# A nanobody against the helical face of a KTSC domain

The surface covered by this nanobody was mostly helical, with hydrophobic side chains lying among acidic ones and a short strand at one edge. It belonged to a KTSC domain-containing protein from Methyloligella. All structures were computed, and each verdict here came from a predicted interface, with no affinity measured.

Target sequence: MPYVNSGSIVYVEHDAKRSTMEITFRDVGTFTFHGVSEEVYLAFLDAPSQGRFYSDHIRQNYPSTFAGSVIEPMRSVPVFAS

Starting nanobody: QVQLVESGGGLVQAGGTLKLSCAASGSTSSIGYMAWYRQAPGKQRELVASILRSGNTYYADSVKGRFTISKDNAENTLYLRMNSLKPEDTAVYYCKAKSLRGKRVYEYWGQGTQVTVSS

The predicted pose of the binder on its target:
């Protein structure tokens, strides 16, 4: 869960076979989020604020890896539950 | 290829209700994401609401609680029910669909339908 003041996402890639989403943060590095469906990735690409989408729907809902370490989400809630 | 055709726009008084439809045809099984956008004169096109293949939905803050997006999978039709309409909702509303094949994102747009909300 990187903390970087505003405007920090500089690259995103999705791997459908592995159900992974790589997010690169400026001055931090790349996190690989696991269990991320392609439809969540497509929604991220269209979000009016990708940083807000990350904070609201990715960071706390999917486990990630960074520099070989596993980072567990802080809560488990359905992404895009209405 | 996917084709999108919107309908249901029109003139309505403030406080009124409209329901927009977007009929999808072609290779619709590959669609993982559908959305409504709108563009008012002199403004940039903005996301209004989206719905995932799973049924999960997302709304712009300006329309939360007033608009409802839904999809009829049997008819491949996307809907937007707009309640409590305001003059600032006046815009051309566009249907959008996206699919992902490999690492390539494909986008499809409808022609748009005009919504005019009078005060």
């Amino acid at each position: 869960m990187p903390y970087v003041n505003s405007g920090s996402i500089v690259y995103v890639e999705h791997d459908a076979k592995r159900s992974t989403m790589e997010i690169t943060f400026r001055d931090v590095g790349t996190f690989t989020f696991h269990g991320v469906s392609e439809e969540v990735y497509l929604a991220f690409l269209d979000a009016p604020s990708q940083g807000r989408f990350y904070s609201d729907h990715i960071r706390q809902n999917y486990p990630s890896t960074f520099a070989g370490s596993v980072i567990e989400p802080m809560r488990s809630v359905p992404v895009f539950a209405s | 290829q996917v084709q999108l055709v919107e309908s249901g726009g029109g003139l309505v008084q403030a406080g009124g209700t409209l329901k927009l439809s977007c009929a999808a045809s072609g290779s619709t099984s590959s669609i993982g994401y559908m959305a409504w956008y709108r563009q008012a004169p002199g403004k940039q096109r903005e996301l209004v609401a989206s719905i995932l293949r799973s049924g999960n939905t997302y709304y712009a803050d300006s329309v939360k609680g007033r608009f409802t997006i839904s999809k009829d999978n049997a008819e491949n039709t996307l809907y937007l029910r707009m309640n409590s309409l305001k003059p600032e909702d006046t815009a051309v509303y566009y249907c959008k669909a996206k699919s992902l094949r490999g690492k390539r994102v494909y986008e499809y747009w409808g022609q748009g339908t005009q919504v005019t909300v009078s005060s």

Numbering is sequential along each chain. Every replacement was made in the binder, on the best design so far, called the parent sequence.

## The CDR loops along the target helix

The first design combined Y33R, L52F, K98R and L100I. Binder Y33 (CDR1) and K98 (CDR3) had gripped target L42 and D46, while L52 (CDR2) lay against target E39 and V40, and L100 (CDR3) against E38 and Y41. Scoring placed the design below the parent sequence. No reliable pose emerged, and no single replacement could be blamed.

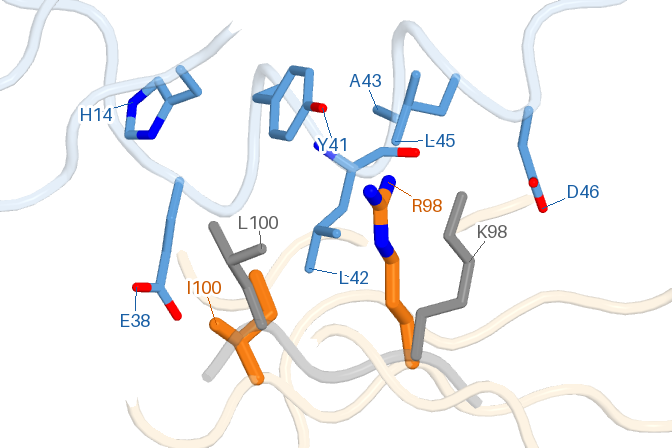
L100I and K98R overlaid on the earlier pose near target Y41, L42 and D46, with old side chains gray, new ones orange and target residues blue. The close-ups each come from a single predicted structure, whose polar contacts are dashed; the text counts only contacts that most of the models share.

Next came N56A in CDR2 with S99P, L100I and V105A in CDR3. Binder N56 had no steady partner, S99 grazed target L42, V105 packed against it, and L100 met E38 and Y41. This was likely a poorer binder than the parent sequence. Its placement was uncertain, though proline and a smaller residue at 105 may have disturbed CDR3.

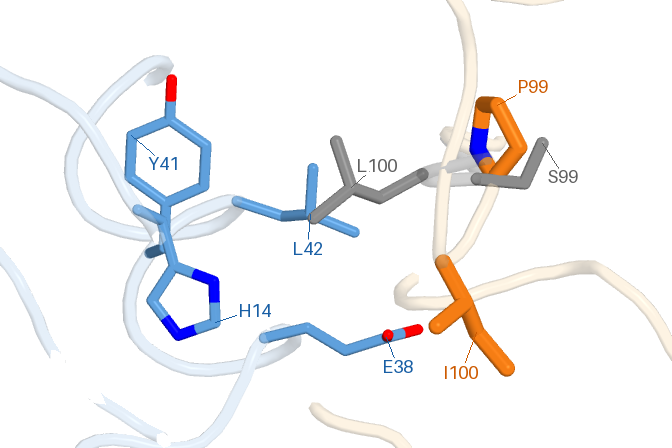
L100I and S99P overlaid on the earlier pose near target E38, Y41 and L42.

R53K altered a CDR2 residue whose backbone hydrogen-bonded to target E39. Predicted binding was essentially unaffected. Lysine kept that bond, as expected for a backbone contact, although binder K103 stopped packing against target E13.

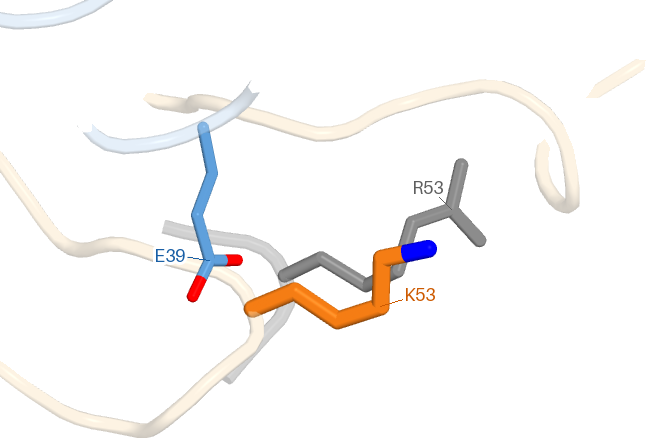
R53K beside target E39.

K98I replaced a lysine that packed against target L42 and D46, hydrogen-bonded to the L42 backbone and formed a salt bridge with D46. The change seemed to hurt predicted binding, and left no dependable pose. Isoleucine branches close to the backbone, so its shape may have mattered as well as the missing charge.

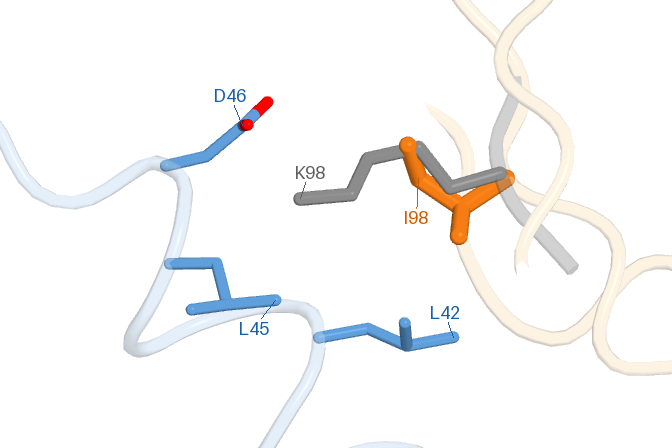
K98I overlaid on the earlier pose near target L42, L45 and D46.

## The outer edge of CDR2

Y58F removed the hydroxyl from a CDR2 ring resting on target P48. The variant was expected to bind more strongly than the parent sequence. The ring now met target A43, F53 and H57, and binder K96 gained packing against target D46. Without its polar tip, the ring probably settled more easily into this largely hydrophobic patch. Y58F was carried forward.

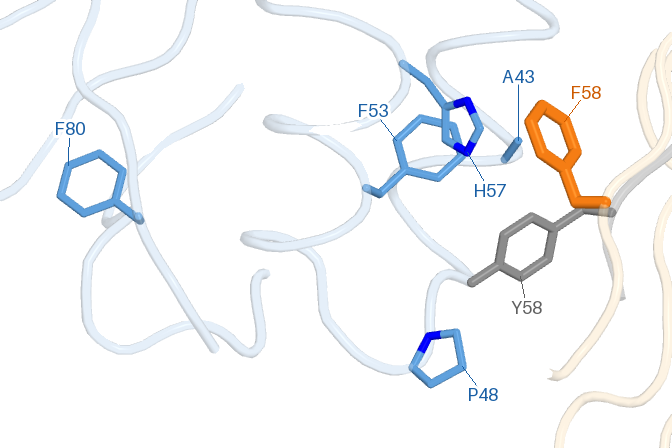
Y58F among target A43, P48, F53 and H57.

F58L then put leucine in place of the ring touching target A43, F53 and H57. The modelled interaction was greatly weakened, with no trustworthy pose. Hydrophobicity alone was apparently insufficient, and the patch may need a flat aromatic face.

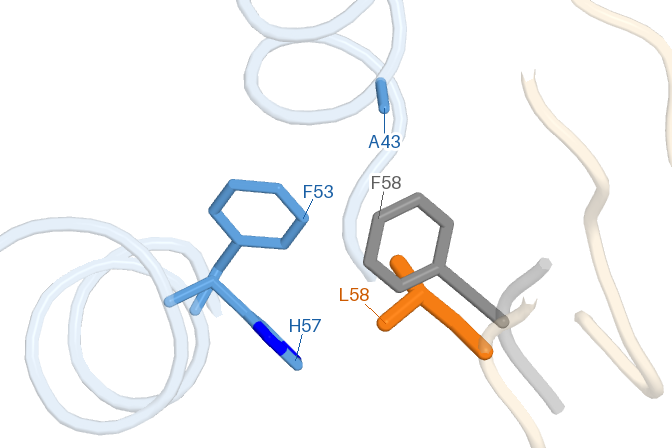
F58L near target A43, F53 and H57.

## CDR1 and the middle of the helix

Y33F, R53Y, V105A and E107S were tried together. Binder Y33 had packed on target L42, A43 and D46 and hydrogen-bonded to D46. Binder R53 now only brushed target E38 and E39, V105 touched L42, and E107 sat near the similarly charged D46. Scoring put the design far below the parent sequence, without a settled pose. Losing the tyrosine hydroxyl was one possible cause among several.

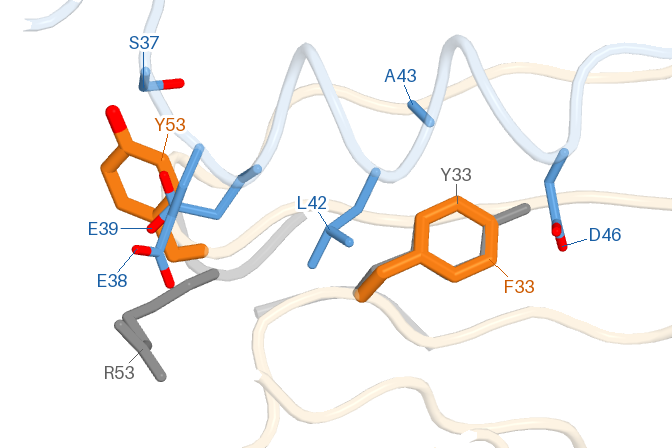
Y33F and R53Y overlaid on the earlier pose near target E39, L42 and D46.

Another design joined G32R, Y33V, R53T and S99E. Apart from binder Y33, with its hold on target L42, A43 and D46, the old residues had only skimmed E38, E39 or L42. It was likely a much poorer binder than the parent sequence and could not be placed confidently. Losing the ring or adding glutamate near an acidic surface could each have contributed.

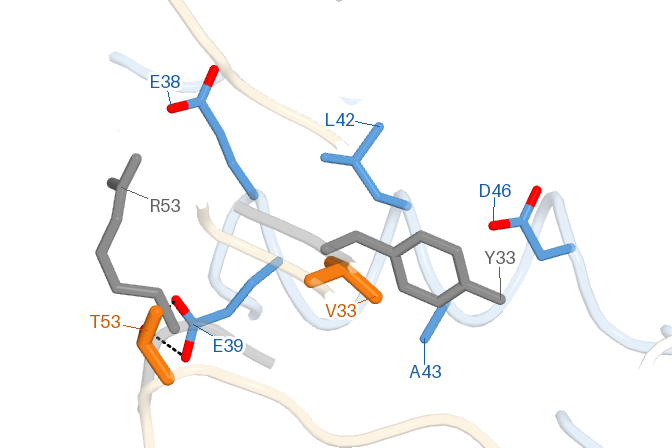
Y33V and R53T near target E38, E39, L42 and D46.

Y33N changed only the tyrosine lying across target L42, A43 and D46. Predicted binding was far worse, with no reliable pose. Asparagine can form hydrogen bonds, but it was probably too short to cover the helix and reach D46 as tyrosine had.

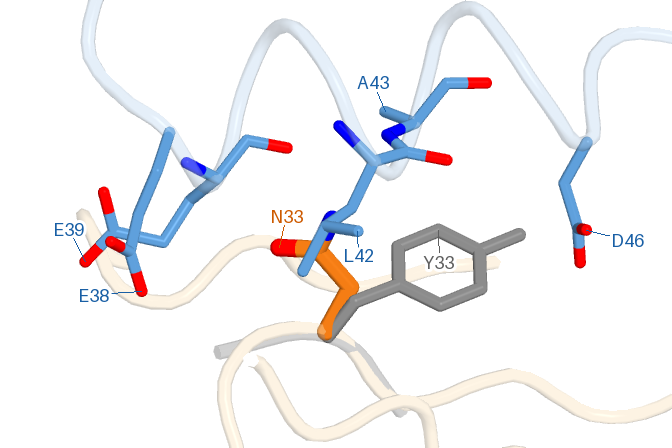
Y33N overlaid on the earlier pose near target L42, A43 and D46.

G32P replaced the neighboring glycine, which had made only glancing contact with target E39 and L42. The change seemed to help predicted binding. Proline packed against target E38, E39 and L42, although binder K96 lost its packing on target D46. The compact ring plausibly filled a gap while stiffening CDR1. G32P joined the parent sequence.

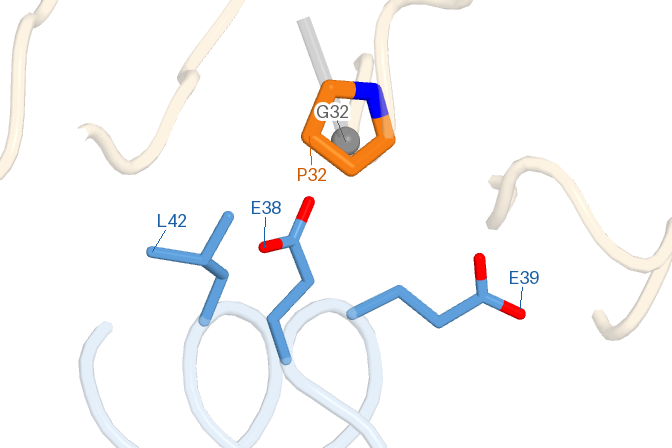
G32P beside target E38, E39 and L42.

## CDR2 and CDR3 on either side of the helix

L52F enlarged the CDR2 leucine that rested on target E39 and V40. The variant was predicted to bind far more weakly than the parent sequence. No convincing pose was found, perhaps because the space suited leucine but could not take a rigid ring.

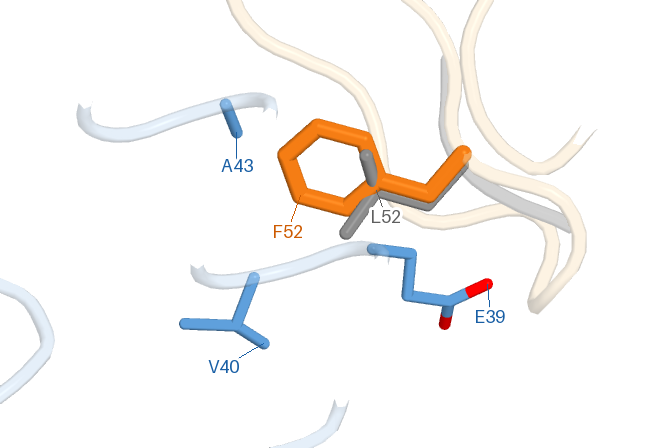
L52F near target E39, V40 and A43.

R53K, N56T, K98M and S99T came as a set. In this parent sequence, binder R53 formed salt bridges with target E38 and E39, and K98 with D46, while N56 had no steady partner and S99 grazed L42. The modelled interaction was strengthened, and all four were kept.

Binder M98 still packed on target L42 and D46, and binder Y37 and K96 gained packing on D46. Binder K53 only brushed target E39, and the threonines added no contacts. No single replacement earned the credit, but charge at 98 was evidently dispensable here. Unbranched methionine may follow lysine's path more easily than isoleucine could.

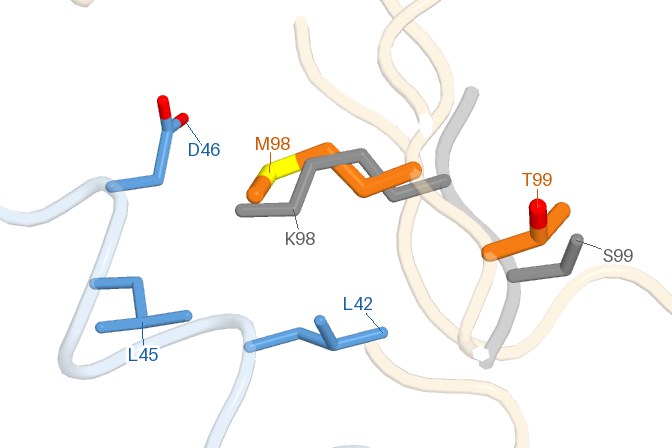
K98M and S99T near target L42, L45 and D46.

Y33V, K53R, L100G and K103S followed. Binder Y33 had held target L42, A43 and D46, K53 grazed E39, and L100 touched Y41. Binder K103 had formed a salt bridge with target E13 and a hydrogen bond to the H14 backbone. Scoring placed this design far below the parent sequence. Its pose was unresolved, plausibly because several supports went at once.

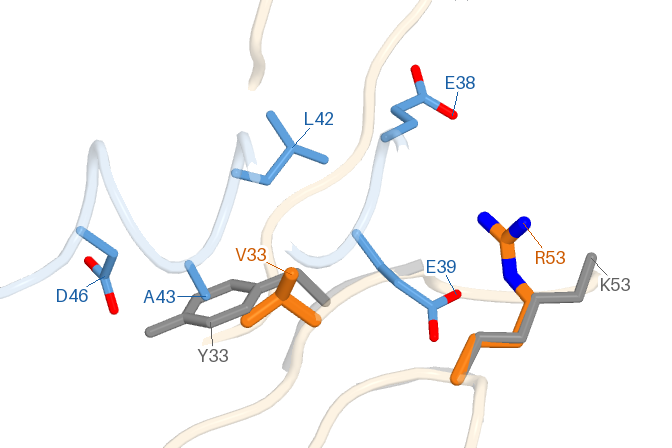
Y33V and K53R near target E39, L42 and D46.

## CDR3 and the strand edge

K96R, T99I, L100I and V105I all fell in CDR3. Binder K96 had paired with target D46, L100 packed on Y41, and V105 and, faintly, T99 touched L42. The result was likely a much poorer binder than the parent sequence.

Binder R96 and I105 kept the old contacts, I99 had no steady partner, and I100 touched target E38, Y41 and L42. However, binder K103 lost its bonds to target E13 and H14, and binder P32 left target E38. The branched replacements may have reshaped the loop.

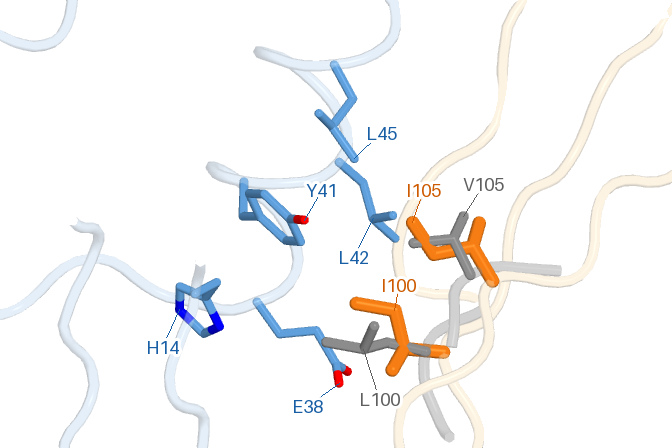
L100I and V105I near target E38, Y41 and L42.

L100H replaced just the leucine on target Y41. Predicted binding was worse. Histidine touched target H14, E38, Y41 and L42 and made a backbone hydrogen bond to E38, but binder K103 lost its bond to the target H14 backbone. That loss, or the cost of burying a polar ring, may have outweighed the wider contact.

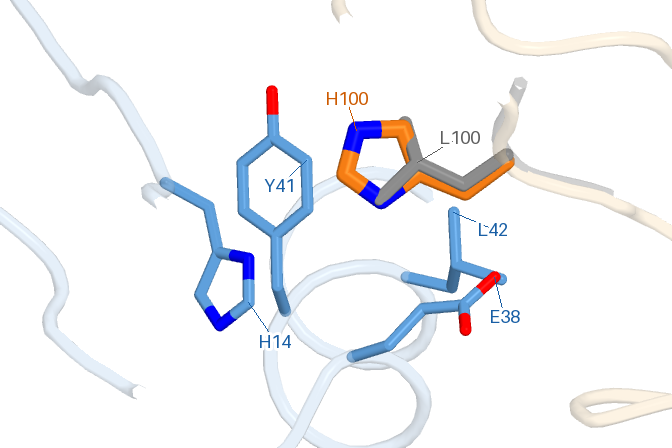
L100H among target H14, E38, Y41 and L42.

P32G, K53R, G102D and K103R were combined next. Binder P32 had packed on target E38, E39 and L42, K53 grazed E39, G102 had no steady partner, and K103 held E13 and H14. The changes seemed to hurt predicted binding. Binder G32 and R53 made only faint contacts, D102 and R103 made no steady ones, and S54 lost a hydrogen bond to target E39. Loosening both CDR1 and CDR3 probably contributed.

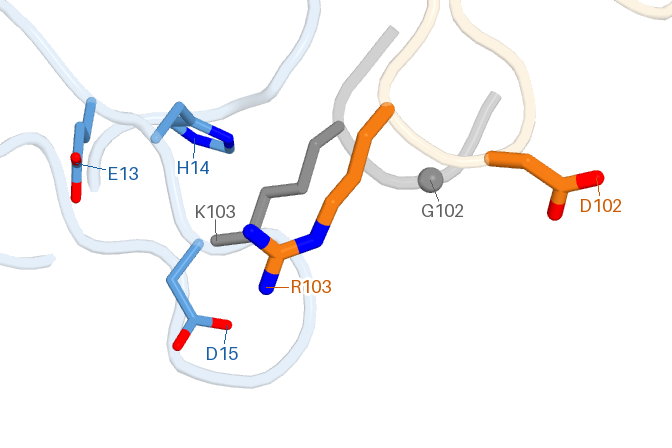
K103R and G102D near target E13, H14 and D15.

## Around target L42 and E39

P32I, K53S, M98W and V105F changed three binder residues packed around target L42, plus the lysine brushing E39. The variant was expected to bind far more weakly than the parent sequence and had no credible pose. The larger side chains may have crowded L42.

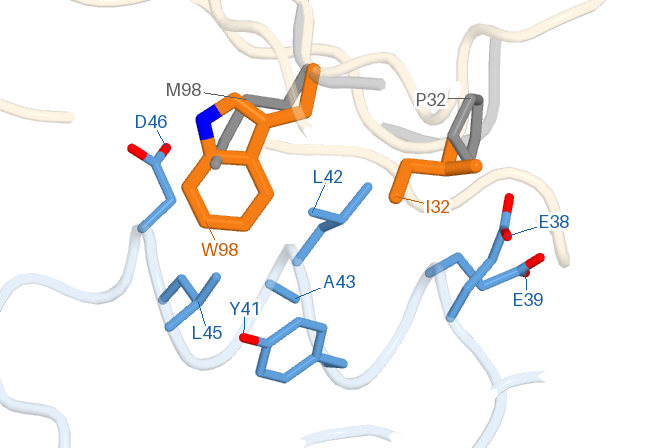
M98W and P32I overlaid on the earlier pose near target E39, L42 and D46.

L52D put an acid in place of the leucine against target E39 and V40. The modelled interaction was greatly weakened, and the binder shifted. Aspartate touched target G35 instead, and binder K53 gained a salt bridge with target E39. Binder P32, Y37 and S54 lost contacts with target E38, D46 and E39, respectively. Repulsion from E39 and lost hydrophobic packing were likely causes.

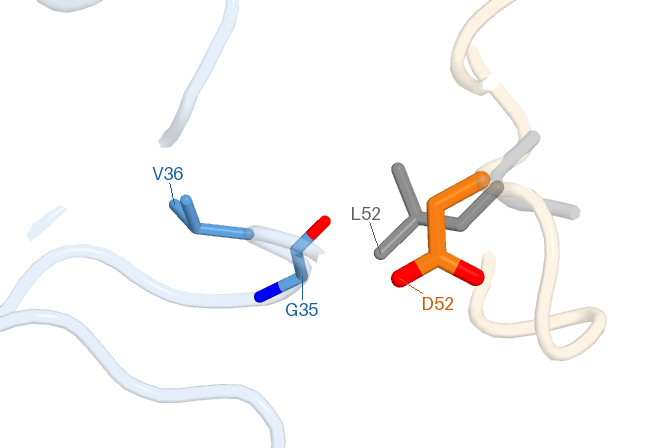
L52D near target G35 and V36, with the old binder overlaid on the new pose.

## What this surface asks of a binder

The best design carried G32P, R53K, N56T, Y58F, K98M and S99T. It had a confidently modelled interface and was predicted to bind far better than the starting nanobody.

Final sequence: QVQLVESGGGLVQAGGTLKLSCAASGSTSSIPYMAWYRQAPGKQRELVASILKSGTTFYADSVKGRFTISKDNAENTLYLRMNSLKPEDTAVYYCKAMTLRGKRVYEYWGQGTQVTVSS

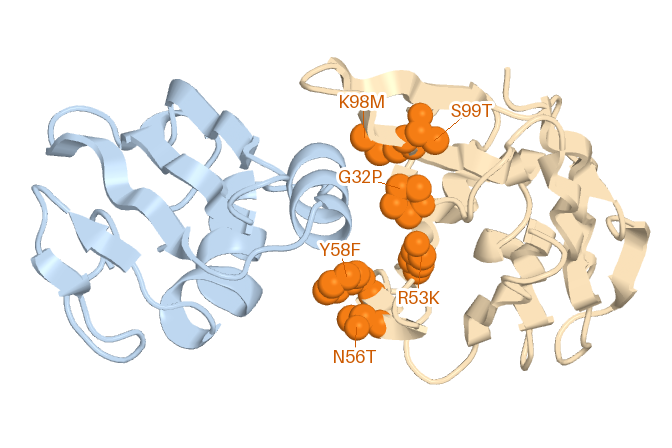
The final complex, with the target pale blue, the binder pale orange and side chains that differ from the start as orange spheres.

The predictions favored a close fit around target L42, supplied by binder P32, Y33, V105 and a long, unbranched residue at 98. Target D46 took hydrogen bonds from binder Y33 and framework Y37, and a salt bridge from K96. In CDR2, the favored residues were leucine at 52 against target E39 and V40, with S54 bonding to E39, and phenylalanine at 58 against target F53 and H57.

At the edges, binder L100 covered target Y41, K103 reached target E13 and H14, and framework L47 and D61 met target P48 and R52. The predictions argued against shrinking binder 33, removing the ring at 58, placing an aromatic or acidic residue at 52, or putting isoleucine at 98. Extra contacts at 100 brought no predicted gain in the designs where K103 lost part or all of its hold.